Recognition of the glucose-specific EIIA component by a nanobody

An exposed protein strand poses two chemical problems: its backbone needs precisely aligned hydrogen-bond partners, while the hydrophobic side chains beside it need a complementary surface. This site on the glucose-specific EIIA component of the bacterial phosphotransferase system presented both, along with neighbouring loops.

Target sequence: MSETLILKAPVSGVVYPLERVPDPVFAQKLVGDGLSVDPTDSCLRAPCAGEVIHVHPASHALTLRTAEGVEVLMHIGIDTVSMKGAGFTPRVKAGDRVETGAPLIDFDLDAVATQAKSLLTQIIITSL

Starting nanobody sequence: QVQLQESGGGLVQAGGSLRLSCAASGGSFSNYNVGWFRQAPGKEREFVAASFKSGGSTYYADSVRGRFTISRDNAKNTVYLEMNSLKPEDTAVYYCAAVDISSDPEFYISLKFFWGQGTQVTVSS

Co-folded model of the target and the binder:
Amino acid sequence: MSETLILKAPVSGVVYPLERVPDPVFAQKLVGDGLSVDPTDSCLRAPCAGEVIHVHPASHALTLRTAEGVEVLMHIGIDTVSMKGAGFTPRVKAGDRVETGAPLIDFDLDAVATQAKSLLTQIIITSL
Amino acid sequence: QVQLQESGGGLVQAGGSLRLSCAASGGSFSNYNVGWFRQAPGKEREFVAASFKSGGSTYYADSVRGRFTISRDNAKNTVYLEMNSLKPEDTAVYYCAAVDISSDPEFYISLKFFWGQGTQVTVSS
């Protein structure tokens, strides 16, 4: 017997394997399994319905928990913690319930492109 | 297609221990993320423990952390759940799952769960 859970891409763009991300923590899947996206828009949206369980203080990363108990980390760019929240505007907080497609974080795509190591944005299953 | 069979369940007194096994055929656990789940009567299935195929990371539900341990033996194509300090609230049918995480051209992440048949664990007070 099998079941499938579908997570929509939380940002528009071109999908890349995690192995190509220029950060060994993600590329070697030390945090979990998933993929990355080279974004073409500037709003991170919920890939499924769930509860926001953590928004990083620097606002570049967020974890969502689904009804099935799956935890999904969404991490915008690489080394974006060093921007200290500049260019990121969270639209939600921990404890919020969201539906698929709900805005989670607005980000300044041009600022990330020029200041961060990479725009590649990770979507990682960190817990089942 | 991978097929899973749990074993090792049974009746145990509170404070006791059990080791559950999950044997795979038709595929190798080395190609899957693995989870243990449980379902008590009248409740929804809940996550217990996970072992990711890469990096060997393990994760546990808060209710079992420190008492349960998930492990793999890829040579025997088997996954285990060691359960210690068992409590009556641990009573449930326990399921193992092999989980394939993949993408498709439409920017979807698919988690495909292949479930075992389940094994009953009953913890008496």

All structures and binding outcomes here were computed, not measured. Residues were numbered sequentially along each chain, without an antibody numbering scheme.

In the starting design, the first lead, the binder's third complementarity-determining region (CDR3) paired with the target's N-terminal strand, while CDR2 lay against the target loop around Leu30.

1. The first round changed binder Ile101 to His and Phe114 to Ile, both in CDR3. Ile101 had rested on target Asp33 and Ile125, and Phe114 on target Ser2. The pair was predicted to diminish binding greatly. No reliable binding geometry emerged, so neither mutation could be singled out.

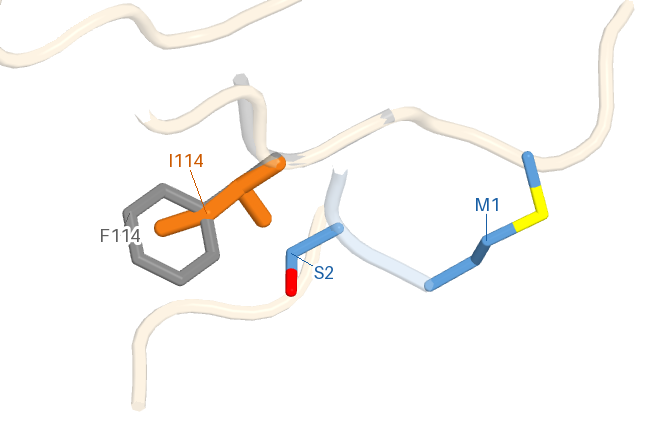
Binder Phe114 to Ile, overlaid on the earlier pose near target Met1 and Ser2, with the old side chain gray, the new one orange and target residues blue. The close-ups each come from a single predicted structure, whose polar contacts are dashed; the text counts only contacts that most of the models share.

2. Binder Ser110, a CDR3 residue that grazed target Thr4, Leu5 and Ile6, was changed to Glu. Predicted binding was essentially unchanged, and the mutation was set aside. Glutamate lay against Thr4 and Ile6, but these uncharged neighbours presumably offered its carboxylate little.

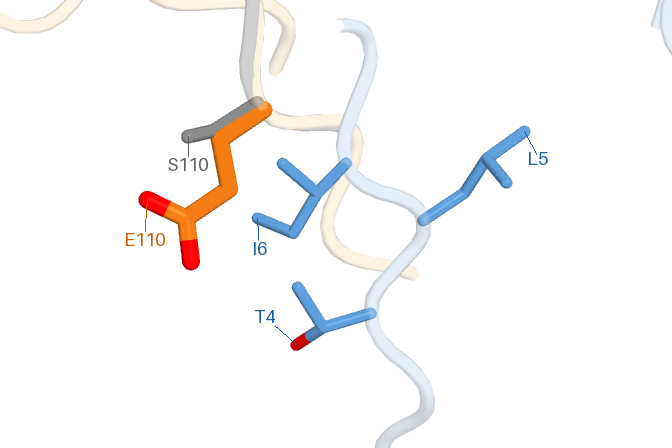
Binder Ser110 to Glu beside target Thr4, Leu5 and Ile6.

3. This round changed binder Phe107 to Gly in CDR3, where phenylalanine had only brushed target Leu7, Lys8 and Ala9. A predicted gain in binding made this variant the current lead. Gly107 formed a backbone-to-backbone hydrogen bond with target Ala9, suggesting that removing the bulky ring let the strand pairing extend.

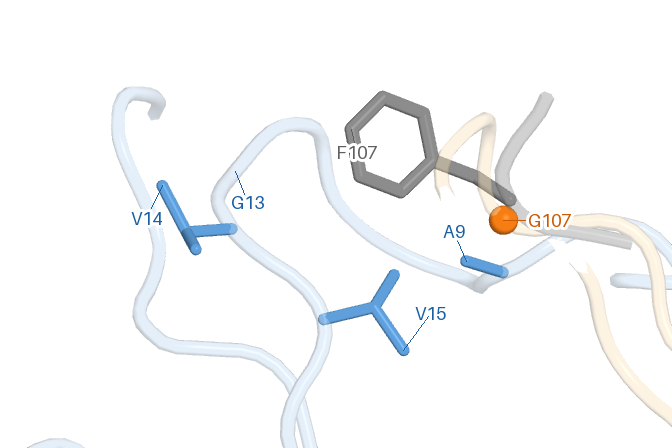
Binder Phe107 to Gly with target Ala9, Gly13, Val14 and Val15.

4. Binder Tyr59 to Phe in CDR2 was combined with Gly107 to Asp. Tyr59 had hydrogen-bonded to the target backbone at Leu30 and Val31, and Gly107 at Ala9. The combination was predicted to destabilize the complex severely. Asp107 kept its backbone bond and met target Val15, whereas Phe59 merely leaned on Val31. Losing the hydroxyl was a plausible cause, although the new charge could also have contributed.

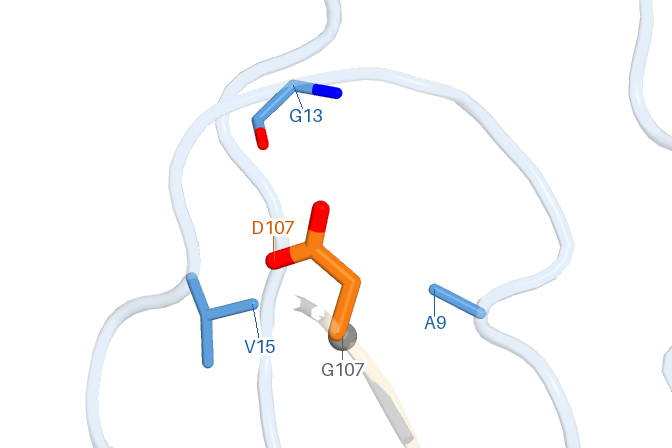
Binder Gly107 to Asp with target Ala9, Gly13 and Val15.

5. In CDR2, binder Phe52, which covered target Gly32, Ile125 and Thr126, was changed to Tyr. This was expected to reduce affinity. Tyrosine stayed against Gly32 and hydrogen-bonded to the Ile125 backbone, but that bond apparently did not repay the packing lost at Ile125 and Thr126.

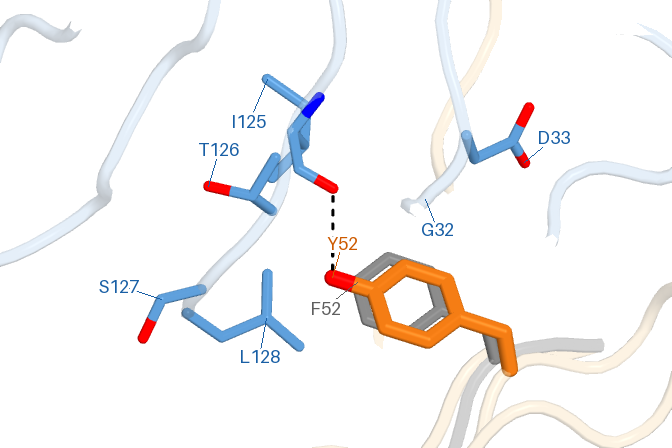
Binder Phe52 to Tyr among target Gly32, Asp33 and Ile125 through Leu128.

6. Two CDR3 mutations came together, binder Lys112 to Leu and Phe113 to Thr. Lys112 had skimmed target Ser2, Glu3 and Thr4, and the Phe113 backbone had paired with Glu3. The outcome was a predicted loss of binding. Both positions kept those contacts, leaving the loss unexplained.

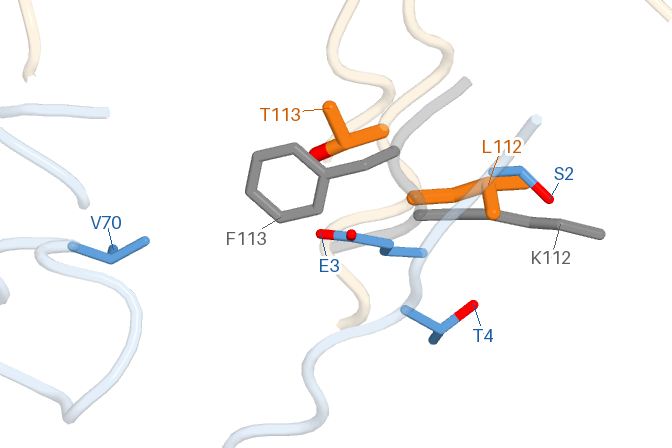
Binder Lys112 to Leu and Phe113 to Thr near target Ser2, Glu3, Thr4 and Val70.

7. This round changed binder Ser57 to Trp in CDR2 and Ile109 to Phe in CDR3. Ser57 had hydrogen-bonded to the target Leu30 backbone, while Ile109 had paired with the target Leu7 backbone and nestled among Leu7, Leu35 and Ile123. A large predicted loss followed. Those contacts survived, but binder Tyr59 lost its bonds to target Leu30 and Val31. One or both larger side chains may have displaced CDR2.

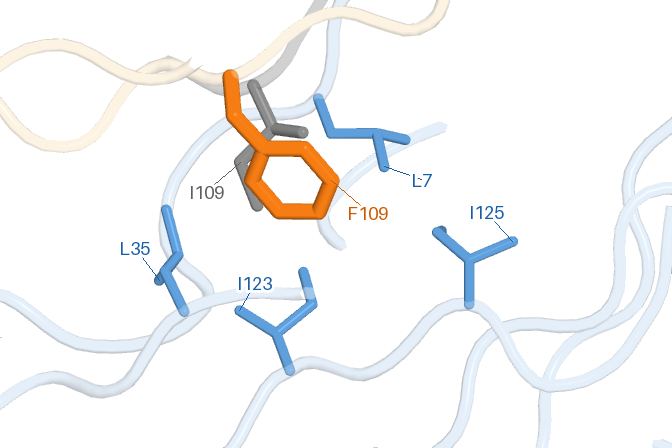
Binder Ile109 to Phe among target Leu7, Leu35, Ile123 and Ile125.

8. The same binder positions, facing target Leu30 and the hydrophobic cluster around target Leu7, received Ser57 to Leu and Ile109 to Tyr. Together these were expected to reduce affinity sharply. The complex could not be modelled with confidence, so crowding at either position remained a conjecture.

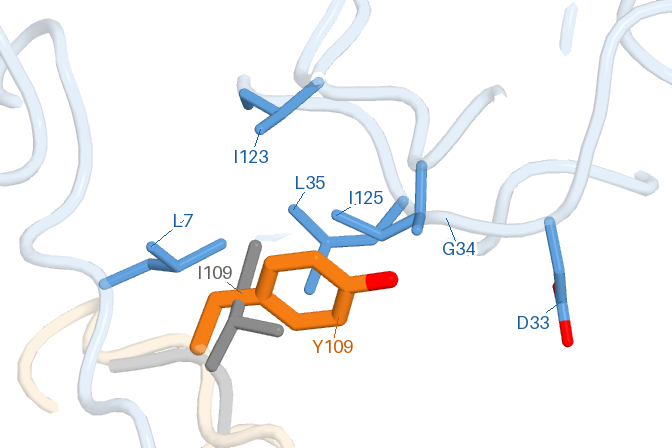
Binder Ile109 to Tyr with target Leu7, Leu35, Ile123 and Ile125.

9. Binder Asn33 to Ser in CDR1 accompanied Leu111 to Phe in CDR3. Asn33 had scarcely reached target Asp33, whereas Leu111 had paired with the target Leu5 backbone and sat against Leu7, Val70 and Ile125. The mutations were predicted to destabilize the complex greatly, and no dependable pose was found. The ring perhaps fitted poorly in leucine's place, but its effect was not isolated.

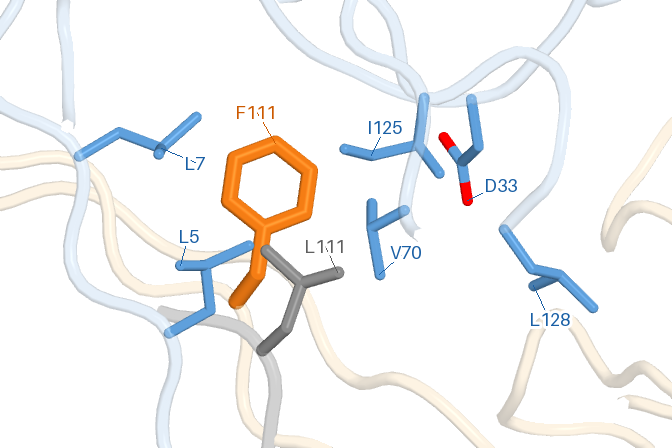
Binder Leu111 to Phe near target Leu5, Leu7, Val70 and Ile125.

10. Binder Ser54, resting on target Lys29 from CDR2, was changed to Ile. Expected affinity stayed about level, and the current lead was retained. Isoleucine still touched Lys29, although binder Phe52, Ser57 and Tyr59 each lost a contact with that loop. Why those losses cost so little was unclear.

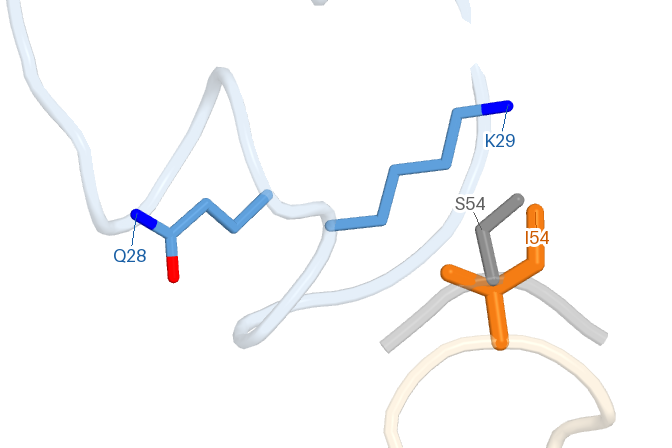
Binder Ser54 to Ile beside target Gln28 and Lys29.

11. This round changed only binder Ile109 to Thr, at the position contacting target Leu7, Leu35 and Ile123. The mutation was predicted to diminish binding severely. Threonine preserved the backbone bond and packing with Leu7 but lost Leu35 and Ile123. A smaller, more polar side chain probably left this hydrophobic cluster poorly covered.

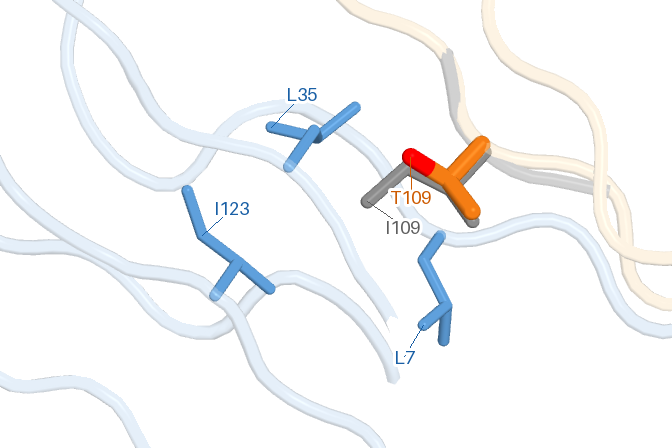
Binder Ile109 to Thr with target Leu7, Leu35 and Ile123.

12. Binder Phe52 to Arg was paired with Pro105 to Tyr in CDR3. Phe52 had covered target Gly32, Ile125 and Thr126, and Pro105 had grazed target Val15. The pair was predicted to boost binding and joined the current lead. Tyr105 remained peripheral, while Arg52 lay against target Leu128 and hydrogen-bonded to the backbone there and at Thr126. In the framework, binder Glu44 gained a salt bridge to target Arg97 as binder Arg45 lost one to target Glu3. Arginine's reach and multiple donors plausibly suited the backbone carbonyls, though neither mutation was tested alone.

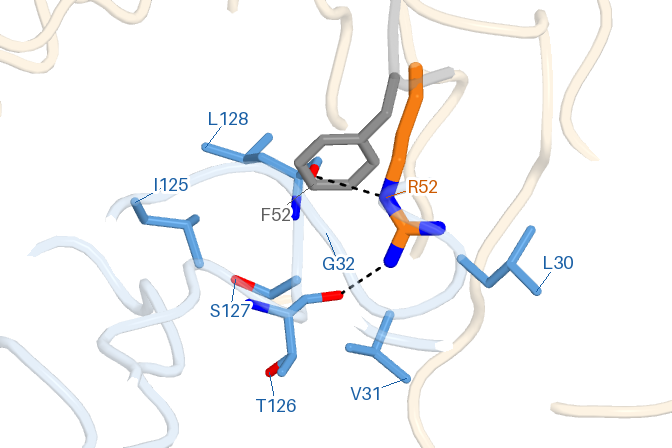
Binder Phe52 to Arg with target Leu30 through Gly32 and Ile125 through Leu128.

13. This round changed binder Asn33 to Asp, Gly55 to Asn and Asp104 to Asn, one in each CDR. Asn33 had by now been lightly touching target Leu128, Gly55 had no steady partner, and Asp104 had skimmed target Val15 and Leu35. The set was expected to enhance affinity and was carried forward. All three new residues made only marginal contact. Elsewhere, binder Phe47 regained target Leu128, binder Arg52 met target Val31, and binder Ser54 bonded to the target Lys29 backbone. Binder Glu44 lost both its salt bridge and a like-charge encounter with target Glu51. The benefit may therefore have been indirect.

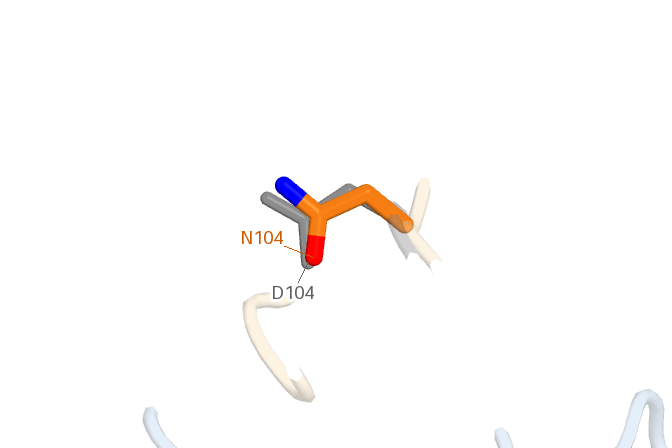
Binder Asp104 to Asn, with no target residue near enough to be drawn.

14. Binder Tyr59 to Lys came with Phe113 to Tyr. In the current lead, Tyr59 lay on target Ser127 and bonded to the Leu128 backbone, while Phe113 paired with target Glu3. The variant showed a predicted loss of binding. Tyr113 kept the pairing, and Lys59 gained a salt bridge to target Glu71 and a bond to the Thr126 backbone. The contacts offered no clear explanation, although stripping water from the new polar groups may have been costly.

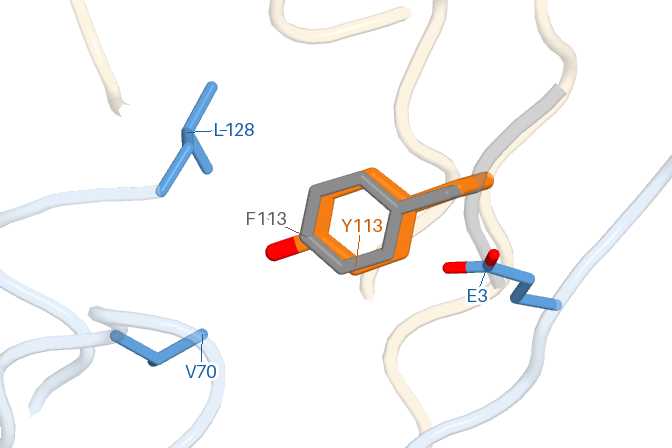
Binder Phe113 to Tyr near target Glu3, Val70 and Leu128.

15. Binder Arg52, which touched target Val31 and bonded to the Thr126 backbone, was changed to Val. This was predicted to destabilize the complex greatly. Valine made no lasting target contact, binder Ser54 released target Lys29, and binder Phe37 left target Leu128. The short side chain probably could not span the gap, loosening the surrounding interface.

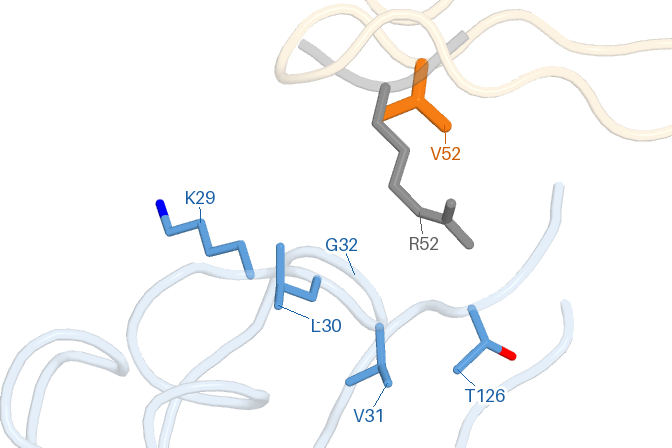
Binder Arg52 to Val with target Lys29 through Gly32 and Thr126.

The best design came from round 13, with a large predicted gain in binding over the start and a confidently modelled interface. It carried Asn33 to Asp, Phe52 to Arg, Gly55 to Asn, Asp104 to Asn, Pro105 to Tyr and Phe107 to Gly.

Final nanobody sequence: QVQLQESGGGLVQAGGSLRLSCAASGGSFSNYDVGWFRQAPGKEREFVAASRKSNGSTYYADSVRGRFTISRDNAKNTVYLEMNSLKPEDTAVYYCAAVDISSNYEGYISLKFFWGQGTQVTVSS

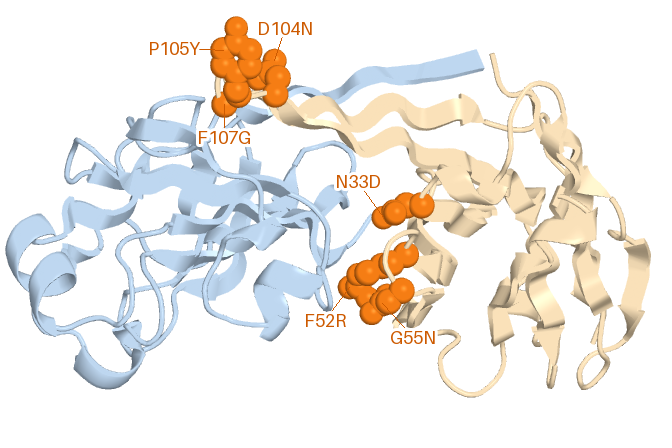
The whole final complex, with the target pale blue, the binder pale orange and side chains that differed from the start as orange spheres.

The predictions favored a binder whose backbone paired with the target's N-terminal segment, joining binder positions 107, 109, 111, 113 and 115 to target Ala9, Leu7, Leu5, Glu3 and Met1, respectively. On the binder, glycine suited position 107, and aliphatic Ile109 and Leu111 covered the adjoining hydrophobic surface. In CDR2, the preferred design used a long hydrogen-bond donor, Arg52, together with Tyr59 to engage the target's C-terminal backbone.

The clearest changes to avoid were a small polar residue at binder position 109 and valine or tyrosine at 52. Aromatic rings at 109 or 111, bulk at 57, and replacements of Tyr59, Ile101, Phe113 or Phe114 were also disfavored, though only tested in pairs. A new hydrogen bond or salt bridge did not by itself ensure a predicted gain.